# Nanobody replacements against a DUF995 domain-containing protein

The target was a DUF995 domain-containing protein from Gammaproteobacteria, possibly a single domain of it. The site was a set of strands rich in aromatic residues, together with adjoining loops that carried several charges.

Target sequence: MLTLNAKKSVYLTLAAAVTSAALLVSGAANANSAPSAQEISDAVSDHSYQGSMSEPNSGFNEYYAPDGTIHGKGYTGEWTTRAGEMCFAYGEGPTCYGVSLDGPSMVLRMDGEIKGSGMLIPGNTVK

Starting nanobody (VHH): EVQLQASGGGFVQPGGSLRLSCAASGSTDDIGIVGWFRQAPGKEREFVSAILVNFLGISYYADSVKGRFTISRDNSKNTVYLQMNSLRAEDTATYYCAPLRGLRSPASYDYWGQGTQVTVSS

Computed backbone of the complex, before any changes:
């Protein structure tokens, strides 16, 4: 009497497992997704952002302190992060830019336009 | 020592336009924000606009000029511009530019130069 019920239960559990695997495939498509708020924060905190533009005298250097402050030459500001973006405030409400990270390289975009391209360097290089 | 010199003022009718220039000379190493201020006779000097001269170029405006004035820069010429559109009689003033360390106050000496006169009259 006990052995007949155990065999029927085994068949039902195998059928259920096959249908569950098909639902996981649809969620794994995007290897190029934007970085998380934490990934951006880890990359920029206690780093300086440096680069040059094509224009003469277009070089830049800006330090992002762990306390959320920005230190530039002759100015200060505040930085925050959110999913896919870094936000900058220099006295008034924040302006946010899309972030791409590639090792120590960071690119900032707004409306598809590159606004900054440069390297994240450990420590404060602004002096 | 840095010097900022405002120019480009003149006479204009109400609804007209002018473009002011703020040219930097000397050492500019410590200038990160450039601000425009104005002073009408018998009035206190008031904030007009400012621009961050780093790679982001973020700009700020007094409420009285938002939508009418546009601040911009040309880093290759060390020059900041104030485009003034839809001018009104109350915009009549001497306009000055100065370096700022923050939006609320100038960063260095209380030296404003001679400024540039803007007169809006019918």
């Amino acid at each position: 009497m006990l052995t007949l019920n155990a065999k029927k239960s085994v068949y039902l559990t195998l059928a259920a497992a096959v249908t569950s695997a098909a639902l996981l495939v649809s969620g794994a498509a995007n290897a190029n997704s934007a970085p998380s708020a934490q990934e951006i924060s880890d990359a920029v905190s206690d780093h300086s952002y440096q680069g040059s533009m094509s224009e003469p005298n277009s070089g830049f250097n800006e330090y992002y302190a762990p306390d959320g402050t920005i230190h530039g030459k002759g100015y200060t500001g505040e930085w925050t992060t959110r999913a896919g973006e870094m936000c900058f405030a220099y006295g008034e409400g924040p302006t946010c830019y899309g972030v791409s990270l590639d090792g120590p390289s960071m690119v900032l975009r707004m409306d598809g336009e590159i606004k900054g391209s440069g390297m994240l360097i450990p420590g404060n290089t602004v002096k | 020592e840095v010097q900022l010199q405002a120019s480009g003022g003149g006479f204009v009718q109400p609804g007209g336009s002018l473009r002011l220039s703020c040219a930097a000379s000397g050492s500019t190493d410590d200038i990160g924000i450039v601000g425009w201020f104005r002073q009408a006779p018998g009035k206190e000097r008031e904030f007009v606009s400012a621009i961050l001269v780093n790679f982001l170029g973020i700009s700020y405006y007094a409420d009285s000029v938002k939508g009418r004035f546009t601040i911009s820069r040309d880093n290759s010429k060390n020059t900041v511009y104030l485009q003034m559109n839809s001018l009104r009689a109350e915009d009549t003033a001497t306009y000055y530019c100065a370096p700022l360390r923050g939006l609320r106050s100038p960063a260095s000496y209380d030296y404003w130069g001679q400024g540039t006169q803007v007169t809006v009259s019918s």

Numbering runs sequentially along each chain, not by an antibody scheme. Nothing was measured at the bench; every structure and outcome here was computed. Each mutant was made from, and compared with, the best design at that point, called the reference.

## 1. G102N

The predicted effect of G102N on binding was positive. The CDR3 glycine had made no steady contact, whereas asparagine brushed target T76, Y90 and G91. A small polar side chain plausibly suited this partly polar patch, and the mutant became the reference.

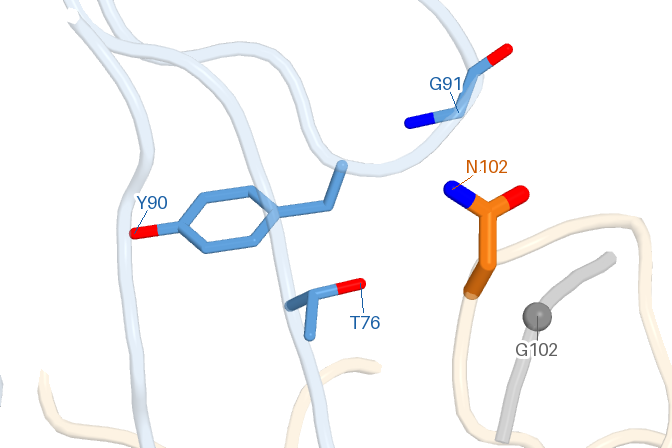
G102N beside target T76, Y90 and G91, with the old residue gray, the new one orange and the target blue, as in the other close-ups. Only one of the repeated predictions is pictured each time, with dashes for its possible hydrogen bonds; the description keeps to bonds found in a majority of the models.

## 2. I31P + F55E

I31P + F55E, placed in the reference, shifted predicted binding very unfavorably. Binder I31 in CDR1 had only grazed target K73, but F55 in CDR2 had nestled against target Y49, M53, F60, L108 and G116. The mutant could not be reliably positioned on the target. A carboxylate in that hydrophobic patch was the likelier culprit, although proline may also have distorted CDR1.

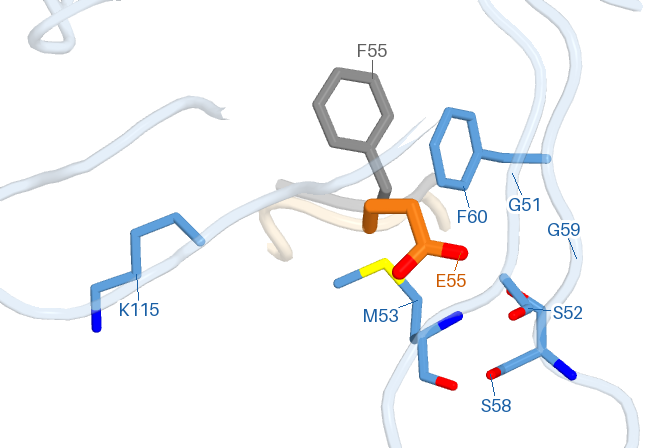
F55E, laid onto the earlier design's pose, near target M53, F60 and K115.

## 3. F55W + L56I

With F55W + L56I, binding was expected to decrease. Tryptophan lay against target F60, F88 and L108 and hydrogen-bonded to E62, but gave up Y49, M53 and G116. Next door, isoleucine kept target Y97 and traded F88 for K115, while binder D30 lost its salt bridge to target K73. Both side chains remained hydrophobic, so shape may have been the problem, though their effects could not be separated.

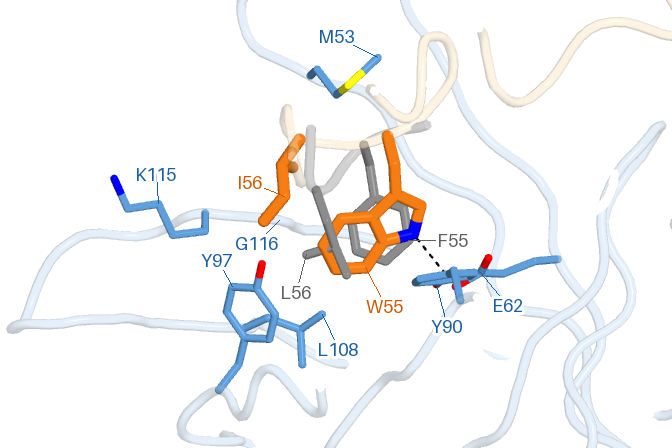
F55W + L56I among target M53, E62, Y97, L108 and K115.

## 4. L56W

L56W was expected to weaken the complex. Leucine had rested on target F88 and Y97; tryptophan left F88 and spread over Y97, L108, K115 and G116. Binder N54 lost its hydrogen bond to target E62 and binder F55 lost target M53, suggesting that the larger ring unsettled its CDR2 neighbors.

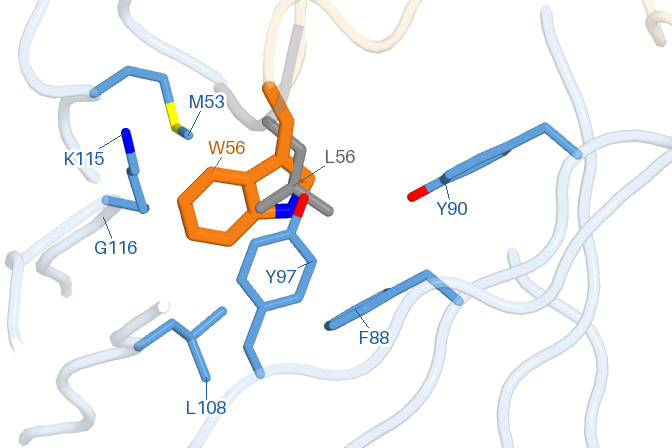
L56W near target F88, Y97, L108, K115 and G116.

## 5. R101K

Introduced into CDR3, R101K was a predicted improvement for binding. Both residues made the same backbone-to-backbone hydrogen bond with target T76, so any benefit was probably indirect. In CDR2, F55 gained target E62 but lost M53 and G116, L56 gained target L108 and K115, and N54 lost its bond to E62. These exchanges offered no clear explanation, but K101 joined the reference.

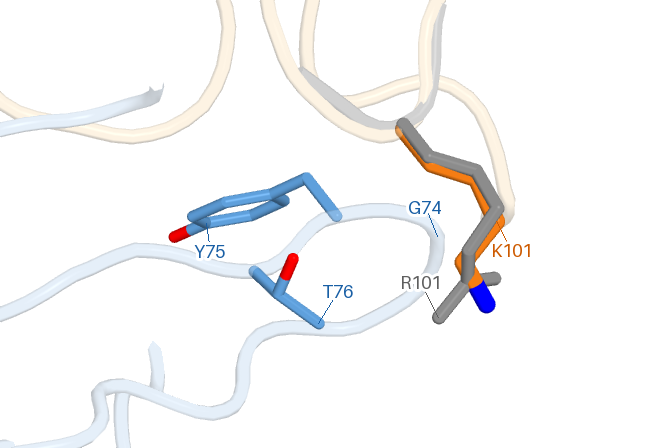
R101K beside target G74, Y75 and T76.

## 6. L100M

When L100M was modeled, the complex was destabilized. Either side chain at this CDR3 position only skimmed target G74 and Y75. Farther away, binder F55 regained target G116, but L56 lost target L108 and K115, and I58 lost target Y97. Leucine may have supported the loops better than the more flexible methionine.

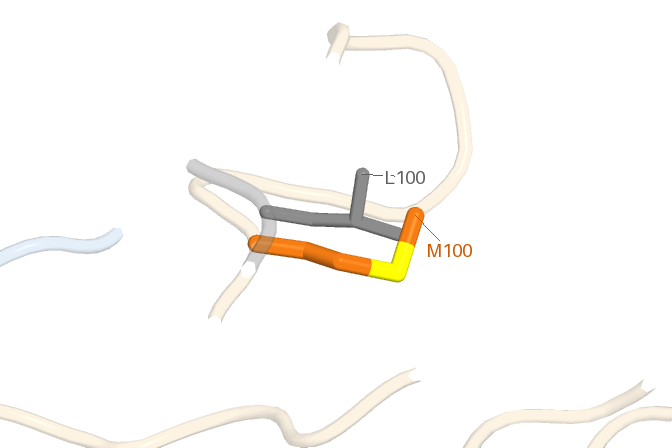
L100M, with no target residue close enough to be drawn.

## 7. G32Q

The computed effect of G32Q on binding was strongly negative. The CDR1 glycine had lain lightly against target K73 and Y75. Glutamine settled onto Y75, and binder L52 lost its contact with that ring. The exchange alone hardly explained so large a drop.

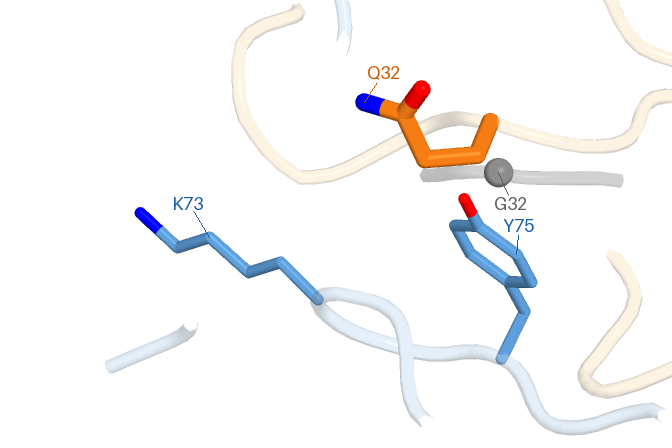
G32Q next to target K73 and Y75.

## 8. T28F

T28F shifted predicted binding unfavorably. Neither threonine nor phenylalanine at this CDR1 position made steady contact with the target, so the added ring found no partner there. The contacts did not account for the loss.

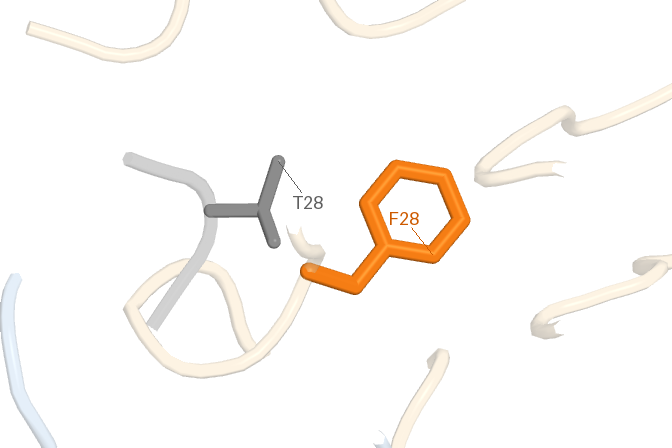
T28F, with the old binder laid onto the new pose and no target residue near enough to draw.

## 9. I33V + F55L

For I33V + F55L, binding was expected to fall sharply. Shortening binder I33 in CDR1 left only a glancing touch on target Y75. Leucine at 55 kept target F60 and reached M53 and G116, but lost Y49, E62, F88 and L108. Binder D74 also came near target E55, a like charge. Both replacements withdrew nonpolar surface from target aromatics, and either could have contributed.

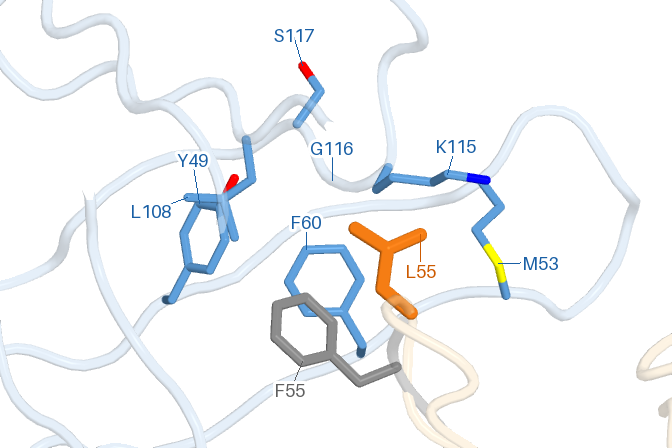
F55L near target Y49, M53, F60, L108 and G116.

## 10. G57R

G57R was expected to weaken the complex. Neither residue at this CDR2 position engaged the target steadily. Binder N54 gained hydrogen bonds to target E62 and Y75, and F55 picked up target G116, but contacts went missing between binder D30, F55 and L56 and target K73, E62 and L108, respectively. Arginine may have shifted the loop without finding a partner of its own.

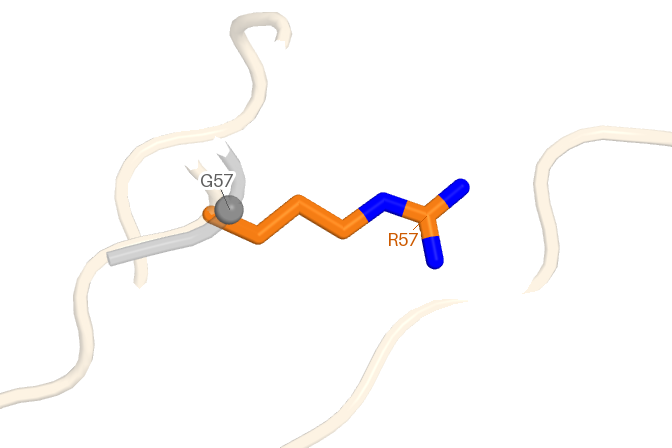
G57R, with no target residue within drawing range.

## 11. G32Q + G57R

Introduced together, G32Q + G57R were a roughly neutral change for predicted binding, although each had been harmful alone. Glutamine again sat on target Y75 at the expense of binder L52. This time, however, arginine leaned on target M53 and formed a salt bridge with target E55, while binder I33 and L56 reached target Y90. A slightly different fit may have offset the costs, so neither glycine was indispensable. The reference stayed as it was.

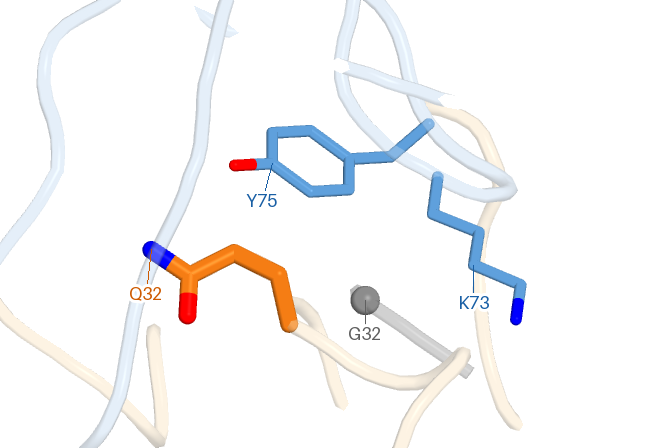
G32Q in the double mutant, beside target K73 and Y75.

## 12. F55L

When F55L was modeled alone, the complex was greatly destabilized. Leucine held on to target F60 and E62 but lost Y49, F88 and L108. This replacement was therefore enough for a large loss without I33V. Hydrophobicity alone apparently did not suffice, and the flat phenyl ring seemed to span this aromatic patch best.

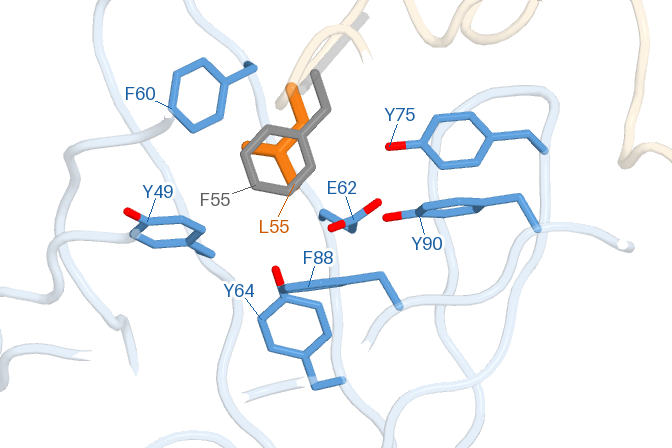
F55L among target Y49, F60, E62 and F88.

## 13. L56S

The predicted effect of L56S on binding was negative. Leucine had covered target F88, Y97, L108 and K115, whereas serine scarcely reached Y97. Binder I58 also lost Y97, and D30 slipped off target K73. Serine was probably too small and polar for this surface.

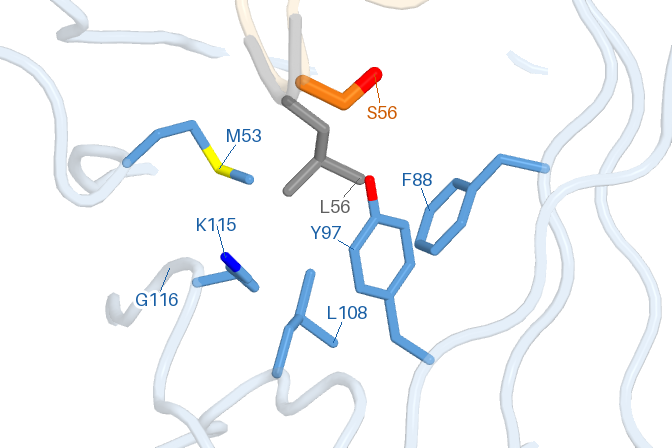
L56S near target F88, Y97, L108 and K115.

## 14. L52V + L103R

L52V + L103R shifted predicted binding favorably. In CDR2, valine kept target Y90 and released Y75, which binder N54 now leaned on. In CDR3, arginine preserved leucine's backbone hydrogen bond with target Y90 and its packing on G91 and E92, and added a salt bridge to E92. Binder framework Y60 also packed on target Y90 and bonded to its backbone, although L56 lost target F88 and L108. Both replacements entered the reference, and neither could be credited alone.

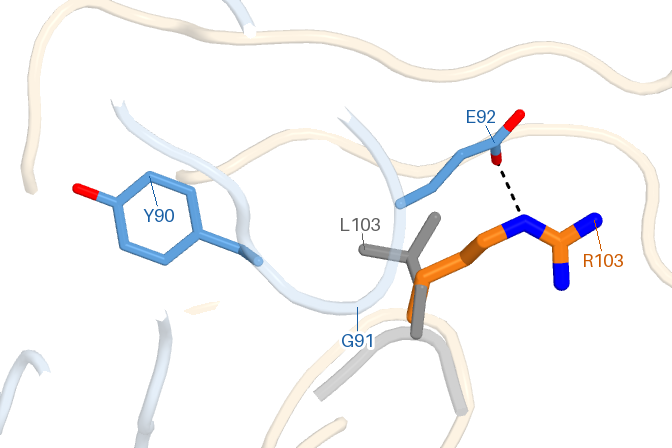
L103R against target Y90, G91 and E92.

## 15. R103G

With R103G, binding was expected to stay about level with the reference. Glycine lost the packing and the salt bridge but kept the backbone hydrogen bond to target Y90. Neighboring binder R104 took over the salt bridge to target E92, which may have compensated. The side chain at 103 thus looked dispensable, though the reference kept its arginine.

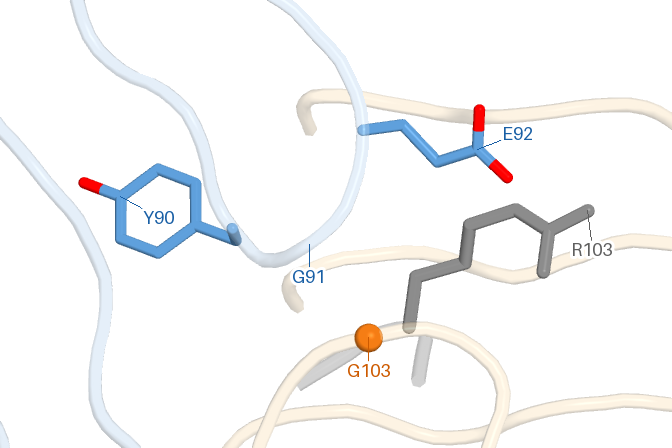
R103G alongside target Y90, G91 and E92.

## 16. N102S

N102S was expected to weaken the complex. In this reference, asparagine hydrogen-bonded to target T76 and rested on Y90 and G91; serine only brushed T76 and Y90. Binder R103 also lost its salt bridge to target E92, and R104 its bond to the target G91 backbone. Like the original glycine, serine seemed too short to anchor this stretch of CDR3.

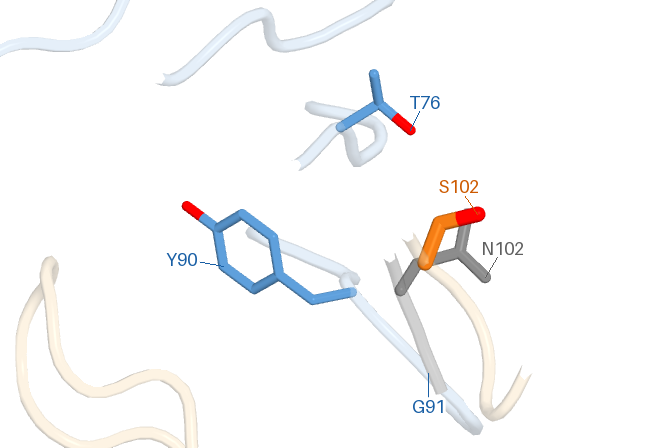
N102S near target T76, Y90 and G91.

## 17. L56K

L56K was a major setback for predicted binding. Leucine had lain against target M53, Y97 and K115. Lysine instead reached target F88, Y90 and Y97, with hydrogen bonds and a salt bridge to E62. Meanwhile binder N54 lost target Y75, and binder framework R73 lost target M53 and its salt bridge to E55. The new bonds probably failed to repay the cost of placing a charge among aromatic rings.

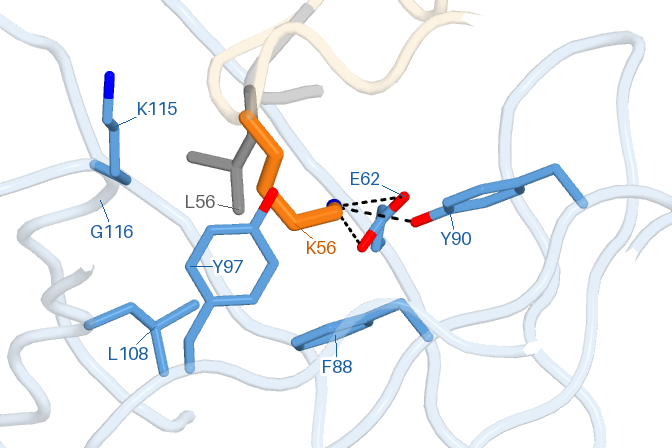
L56K among target E62, F88, Y90 and Y97.

## What the target wanted

The best design came from mutant 14 and carried L52V + R101K + G102N + L103R. It was predicted to bind far better than the starting nanobody, with a confidently modeled interface.

Final sequence: EVQLQASGGGFVQPGGSLRLSCAASGSTDDIGIVGWFRQAPGKEREFVSAIVVNFLGISYYADSVKGRFTISRDNSKNTVYLQMNSLRAEDTATYYCAPLKNRRSPASYDYWGQGTQVTVSS

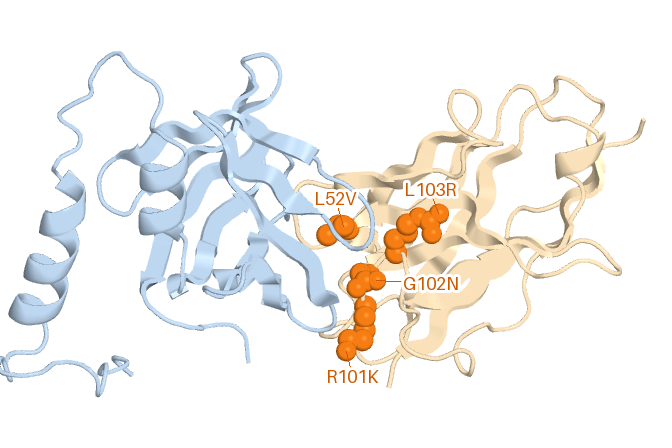
The final complex, with the target pale blue, the binder pale orange and the side chains that differ from the start as orange spheres.

The predictions favored a hydrophobic CDR2 on the target's aromatic strands: phenylalanine at binder 55 against target Y49, F60 and F88, and leucine at 56 against target M53, Y97 and K115. Every mutant that altered either position fared worse. Binder I33 covered target Y75, while V52, I58 and Y60 gathered around target Y90.

In CDR3, the predictions favored lysine at 101 and asparagine at 102, alongside backbone hydrogen bonds from binder 101 and 103 to target T76 and Y90. Target E92 could pair with an arginine at either 103 or 104. Binder D30 and R73 added salt bridges to target K73 and E55, respectively, though neither was tested by replacement.

The changes to avoid, on these predictions, were charged, smaller or bulkier side chains at 55 and 56, a shorter one at 102, methionine at 100, phenylalanine at 28, and G32Q or G57R on its own.